The surface covered by the binder combined strands and neighbouring loops of an FHA domain-containing protein from Microbacteriaceae, with acidic and polar side chains lying beside hydrophobic ones. The binder was a 124-residue nanobody, numbered here sequentially along its chain rather than by an antibody scheme. All structures and binding outcomes were computed, and none was measured.

Target sequence: MRLPPAPVSYAIRIGSGDDIPLDVPVLLGRRPTVRGLDSGVAPRLLPVPSPTQEVSGTHLRIEQSGDAAVVTDLRSTNGTVVLRPGAQAVQLRPGESAVVLAGTVVEIGDGNIIEIIAAPIGDRREEGPE

Starting nanobody, the initial running best: QVQLVESGGGLVQAGGSLRLSCAASRRTDDLRTVAWFRQAPGKEREFVAKIFWIGGSTTYGDSVKGRFTISRDKGKNTVYLQMDSLKPEDTAVYYCAARGLSHISSSYDDYDYWGQGTQVTVSS

Co-folded model of the target and the binder:
């Protein structure tokens, strides 16, 4: 009996900061708040610098859904730009969600650049097959 | 590819007003920001104002805040700079610049497209 391949976990990196795992949804913005929380796990609130207020209060959500990373523009004023590896950049429509790849770069204003990162989940292959 | 054409420059007395226009040569669905810069003889290029194409948020340089207003008309693919209470130190060539969506940069003066400029002269 063979174990399934290790799944991929996603994280984000804001600028040159540390990797932040997507174990819970992340809300990014100038002063993010949880509004209209549906259910499930409380999101991680990540304020970003916005000295000229180009970033909305609660600008976007990034989350892992199964094996996918998903970016959702939360009806930001100036929009969310997504640049997938090897593709042309797009600005998400207000409220739009997009499935993204590892290596995707997201830009939201005031020089805030977010990179989507994938890494293996822990030492899953330590469980010996057979 | 976008070409930018400035117009509306000229000679005006101190305290007067001018309105500059920057027309884009084609549809601008893939632009992120449009900005005005200026350069006086013997000086470095100075940031004046910028506007986000979709959201309309604006930022101004300190030397013009309160006197200049940037705006855009998406239907005409045009950005405007309303310049009021003009001073002799506002004398410069004014340049329109634009940044596309694919230009991911943290630098505020890193722009893809530039116009040829329009002269503004403010006499005392």
């Amino acid at each position: 009996m063979r174990l399934p391949p290790a799944p991929v976990s996603y994280a984000i990196r804001i600028g040159s900061g540390d990797d932040i795992p997507l174990d819970v949804p992340v809300l990014l913005g100038r002063r993010p708040t949880v509004r209209g929380l549906d259910s499930g796990v409380a999101p991680r609130l990540l304020p970003v610098p916005s000295p000229t207020q180009e970033v909305s209060g609660t600008h976007l959500r990034i989350e892992q859904s199964g094996d996918a990373a998903v970016v959702t523009d939360l009806r930001s004023t100036n929009g969310t730009v997504v640049l997938r590896p090897g593709a042309q950049a797009v600005q998400l429509r207000p409220g739009e969600s997009a499935v993204v790849l590892a290596g995707t770069v997201v830009e939201i204003g005031d020089g805030n650049i977010i990179e989507i990162i994938a890494a293996p989940i822990g030492d899953r292959r330590e469980e010996g097959p057979e | 590819q976008v070409q930018l054409v400035e117009s509306g420059g000229g000679l005006v007395q101190a305290g007067g007003s001018l309105r500059l226009s920057c027309a884009a040569s084609r549809r601008t669905d893939d632009l992120r920001t449009v900005a005005w810069f200026r350069q006086a003889p013997g000086k470095e290029r100075e940031f004046v104002a910028k506007i986000f194409w979709i959201g309309g948020s604006t930022t101004y340089g300190d030397s013009v805040k309160g006197r200049f207003t940037i705006s855009r008309d998406k239907g005409k693919n045009t950005v405007y700079l309303q310049m009021d209470s003009l001073k002799p130190e506002d004398t410069a060539v004014y340049y329109c610049a634009a940044r596309g969506l694919s230009h991911i940069s943290s630098s505020y003066d890193d722009y893809d497209y530039w116009g040829q400029g329009t002269q503004v002269t403010v006499s005392s």

The first variant combined R32M in CDR1 with S102W and S106H in CDR3. Binder R32 had formed a salt bridge with target E107, rested against V81, and hydrogen-bonded to Q91 and the N78 backbone. S102 had bonded to the target's A89 backbone, while S106 grazed its G111 and I113. Predicted result against the running best: far worse. No reliable binding pose emerged, so the contacts could not separate the mutations' effects.

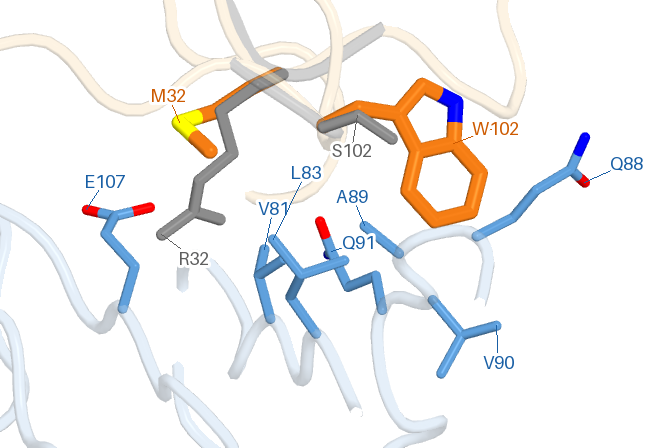
R32M and S102W overlaid on the earlier pose near target V81, A89 and E107, with old side chains gray, new ones orange and target residues blue. Only one of the repeated predictions is pictured each time, with dashes for its possible hydrogen bonds; some don't hold up in repeat predictions, and the text doesn't count them.

R32M was then tried alone, replacing the arginine that reached target N78, V81, Q91 and E107. For this variant, expected binding was far weaker than the running best's. Again the nanobody could not be placed with confidence. Methionine is long but uncharged and donates no side-chain hydrogen bonds, which suggested that the site depended on arginine's polar end.

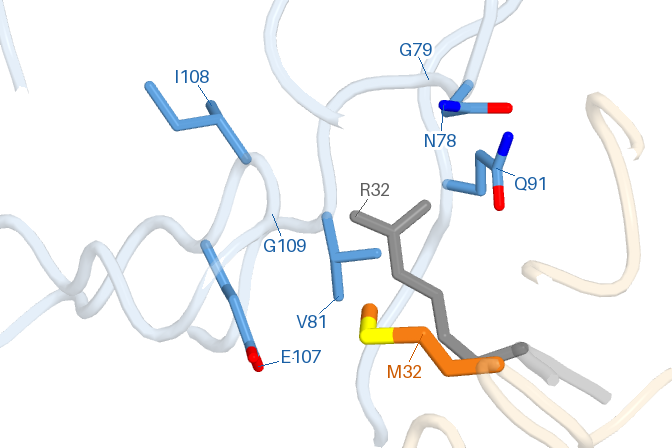
R32M beside target N78, V81, Q91 and E107.

S106P changed the CDR3 serine that brushed target G111 and I113. Compared with the running best, this binder showed a gain in predicted affinity, and the mutation was kept. Proline touched the same residues just as lightly, but binder I104 now also lay against target L83 and V105. Proline restricts the backbone and may have steadied the loop in a useful shape.

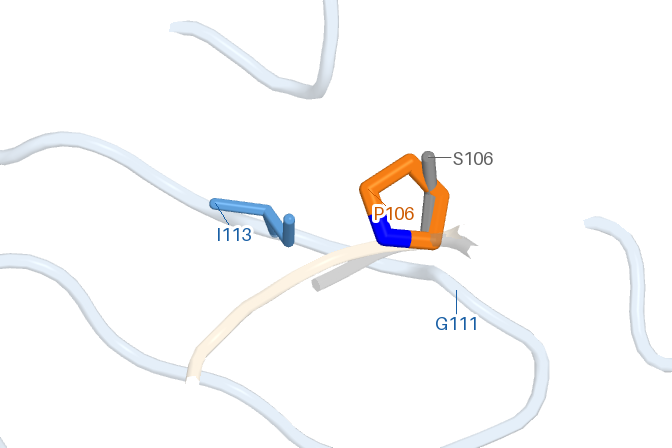
S106P beside target G111 and I113.

The next variant paired F52M in CDR2 with H103Y in CDR3. F52 had rested against target E54 and N78, whereas H103 had no lasting contact. The pair likely favored complex formation, according to the prediction, and was carried forward. M52 kept the same partners, and Y103 stayed off the target. Binder K50 gained packing and a hydrogen bond with target T52, and binder Y108 met target P51. Meanwhile, R32 lost its bond to target Q91, and I104 left target L83 and V105. Flexible methionine may have let its neighbours settle closer, though neither mutation was isolated.

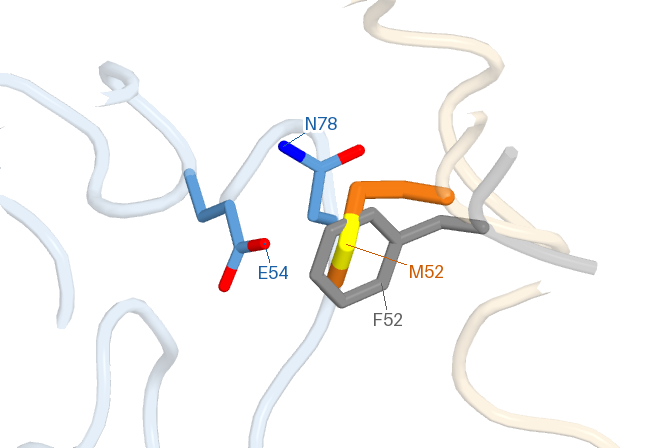
F52M beside target E54 and N78.

M52N and G55S came together in CDR2, where M52 had leaned on target E54 and N78 and G55 had skimmed target T77 and N78. Computed outcome relative to the running best: far worse. N52 bonded to the target's N78 backbone but gave up the packing, and S55 only grazed target T77. Binder F47 reached target T52, while L101 lost target V90 and Q91. A short polar side chain at 52 may have seated the nanobody less well.

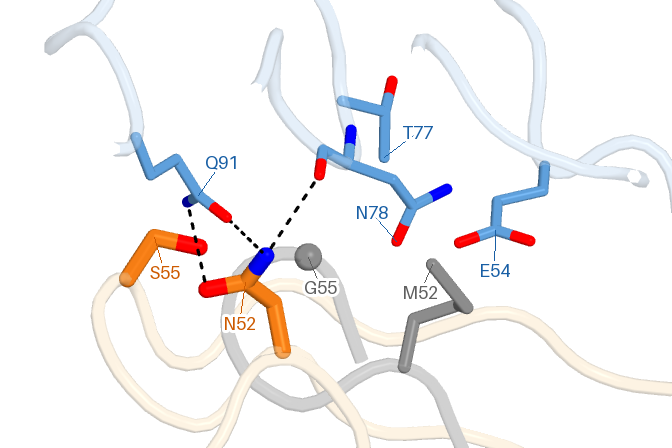
M52N and G55S near target E54, T77, N78 and Q91.

Y111F removed a hydroxyl from a CDR3 residue with no persistent target contact. Binding was expected to be on par with that of the running best, which stayed unchanged. F111 also remained clear of the target, so the hydroxyl appeared dispensable.

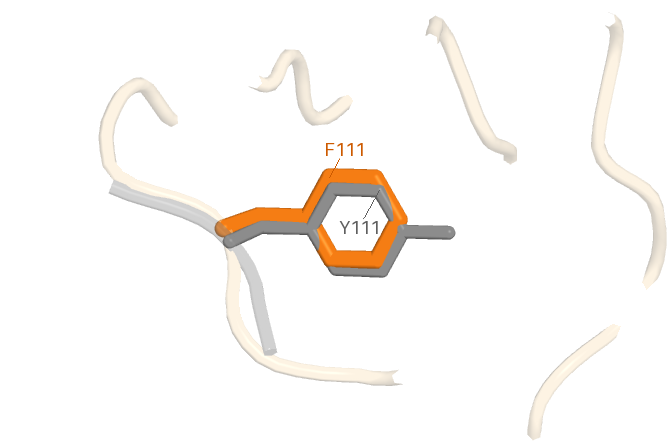
Y111F, with no target residue close enough to draw.

M52Q replaced only the methionine lying against target E54 and N78. In comparison to the running best, the variant showed a loss of modelled affinity. Q52 retained both partners and added a hydrogen bond to E54, but binder L101 lost target Q91. The new bond may not have repaid the cost of taking an amide out of water.

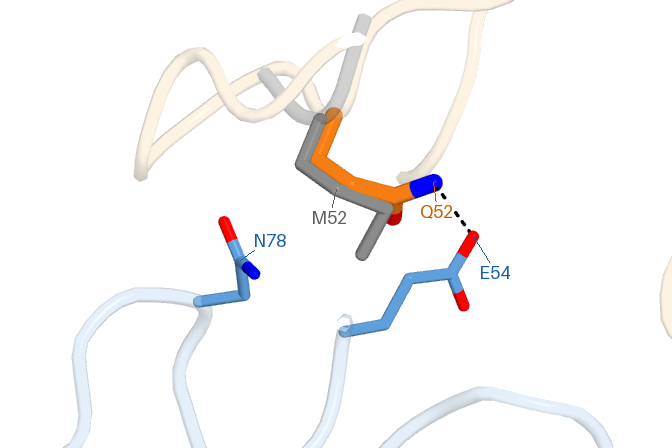
M52Q beside target E54 and N78.

K50T and M52Y were combined in CDR2. K50 had made a salt bridge with target E54 and both touched and hydrogen-bonded to T52, while M52 had covered target E54 and N78. The prediction was that this pair strongly disfavored complex formation. It yielded no trustworthy pose. Losing the positive charge beside an acidic residue was a plausible cause, as was crowding by tyrosine.

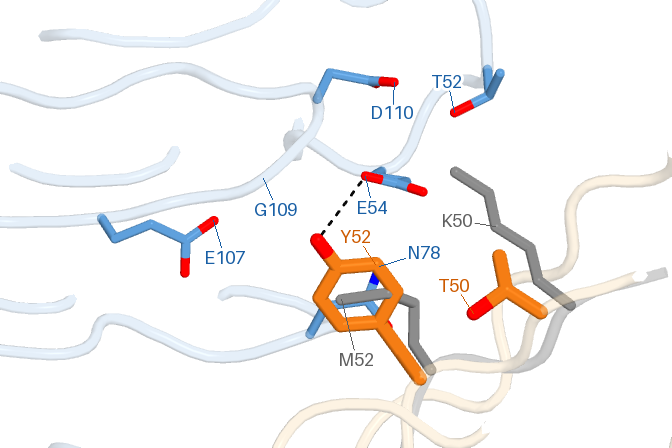
K50T and M52Y near target T52, E54, N78 and D110.

M52N returned with the CDR3 mutations G100S and P106A. M52 had contacted target E54 and N78, P106 by now sat against target I113, and G100 had no regular partner. Prediction versus the running best: worse. N52 held only target N78, A106 merely brushed target G111 and I113, and S100 remained unengaged. Reduced packing at 52, a looser CDR3 or both could have been responsible.

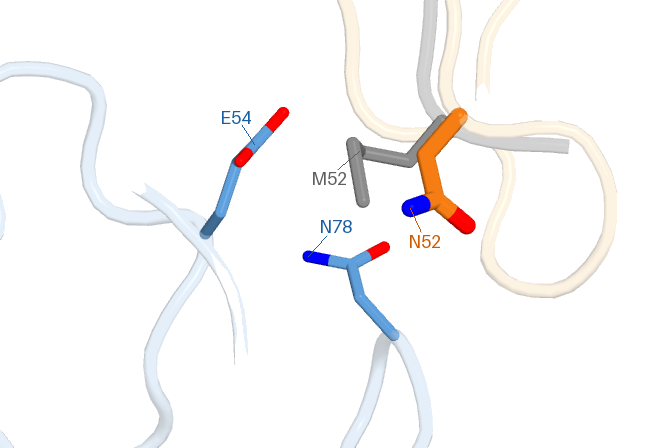
M52N beside target E54 and N78.

T28I in CDR1 accompanied I104N in CDR3. T28 had lightly touched target Q88, and I104 had nestled against target E107 and I113. For this variant, we expected weaker binding than the running best's. Neither new residue kept a stable contact. Binder K50 also lost target T52, and I54 lost target Q91. Removing the hydrophobic side chain at 104 seemed the likelier cause, although it was not tested separately.

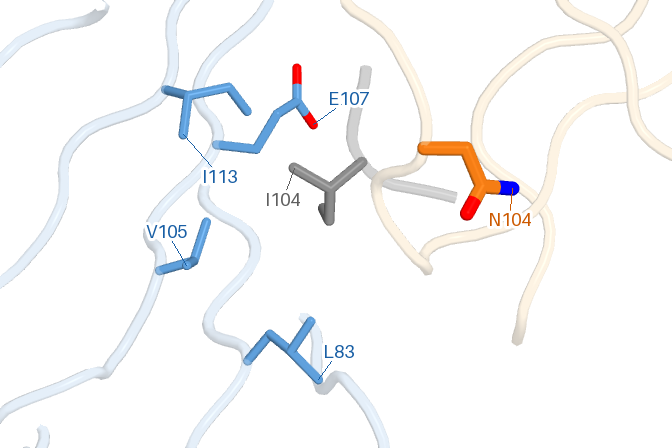
I104N near target L83, V105, E107 and I113.

R32G was paired with L101Y in CDR3. R32 had engaged target N78, V81 and E107, and L101 had lain across target V81, A89, V90 and Q91. Relative to the running best, this binder showed a large loss of predicted affinity. No convincing complex was obtained. Given the R32M result, losing arginine probably sufficed, leaving the effect of tyrosine unknown.

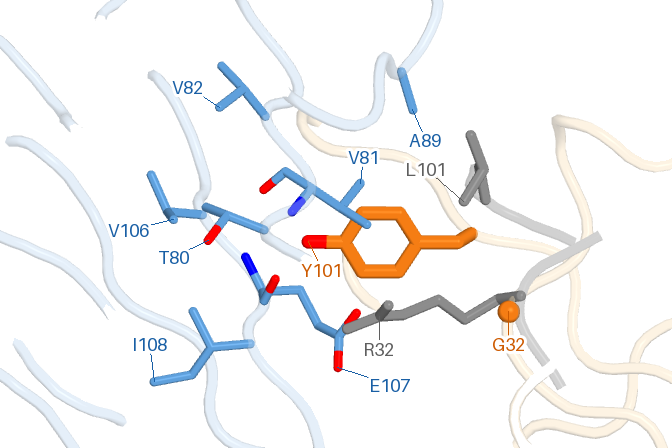
R32G and L101Y overlaid on the earlier pose near target V81, A89 and E107.

I54N and G55S changed adjacent CDR2 residues. I54 had rested on target Q91, and G55 had made glancing contact with target T77 and N78. As modelled, the pair likely favored complex formation, and this variant became the running best. N54 hydrogen-bonded to target Q91 and S55 to target N78. Binder R32 recovered its bond to target Q91, and I104 regained target V105. Small polar groups seemed to suit these target amides. G55S had fared differently alongside M52N, which suggested that its companion mutation mattered.

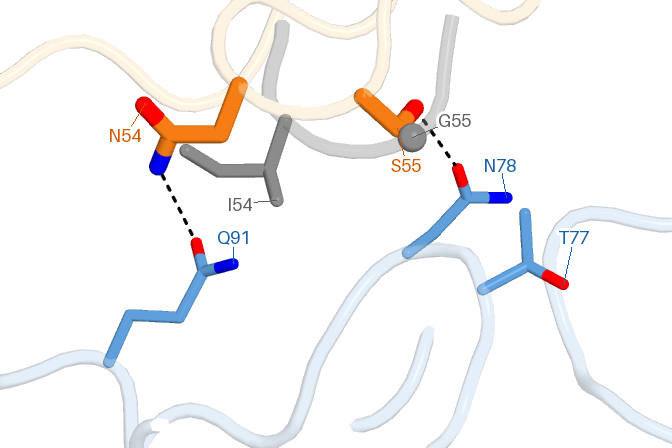
I54N and G55S beside target T77, N78 and Q91.

S107N, Y111F and D112N altered CDR3 residues that all lacked sustained target contact. Computed result against the running best: better. All three were carried forward. None of the new side chains engaged the target steadily, so the contacts did not explain the gain. Y111F alone had earlier made little difference.

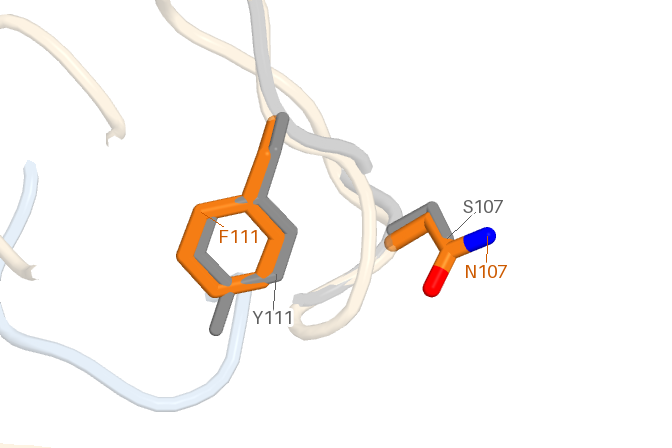
S107N and Y111F, with no target residue close enough to draw.

Y108G removed a CDR3 ring that lay against target P51, T52 and D110. Expected binding was about level with the running best's, and the mutation was not kept. G108 only grazed target G111, but binder K50 gained a salt bridge with target D110, which may have offset the lost packing.

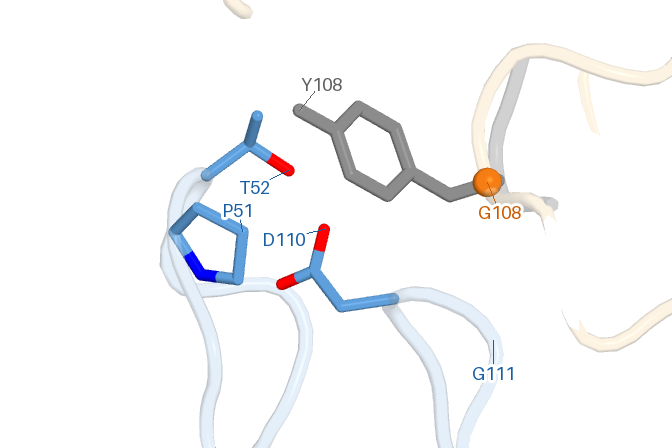
Y108G near target P51, T52, D110 and G111.

K50T was combined with Y108H. K50 had held target T52 and E54, and Y108 had covered target P51, T52 and D110. Compared with the running best, the variant showed a large drop in computed affinity. T50 had no lasting contact, H108 scarcely reached target D110, and binder M52 lost target E54. Since removing the ring at 108 had been tolerated, the missing lysine was the likelier cause, though histidine could have contributed.

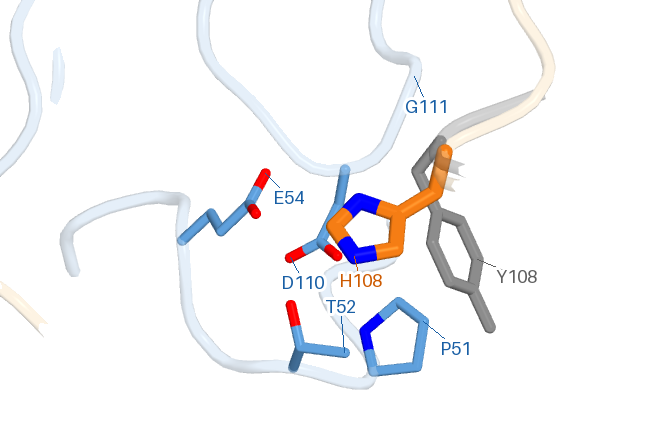
Y108H near target P51, T52, E54 and D110.

The best design overall carried F52M, I54N, G55S, H103Y, S106P, S107N, Y111F and D112N. It was predicted to bind far better than the start, with a confidently modelled interface.

Final sequence: QVQLVESGGGLVQAGGSLRLSCAASRRTDDLRTVAWFRQAPGKEREFVAKIMWNSGSTTYGDSVKGRFTISRDKGKNTVYLQMDSLKPEDTAVYYCAARGLSYISPNYDDFNYWGQGTQVTVSS

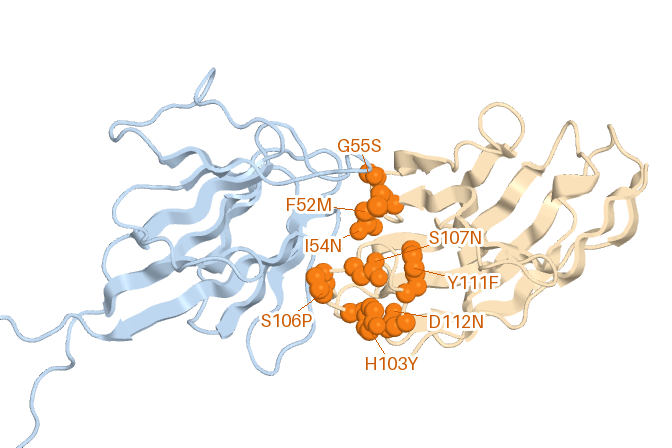
The whole final complex, with the target pale blue, the binder pale orange and side chains that differ from the start as orange spheres.

The predictions favored positive charges facing the target's acids: arginine at binder position 32 for target E107 and, less directly established, lysine at 50 for target E54. Methionine was the preferred residue tried at 52, with small hydrogen-bonding side chains at 54, 55 and 57 facing target Q91 and N78. In CDR3, the favored design placed hydrophobic L101 along target A89 to Q91, bonded S102 to the target's A89 backbone, and set I104 and P106 against target I113. The ring at binder position 108 appeared optional. The changes to avoid, on these predictions, were removing either positive charge, putting an amide at 52 even when it added a hydrogen bond, and probably making 104 polar.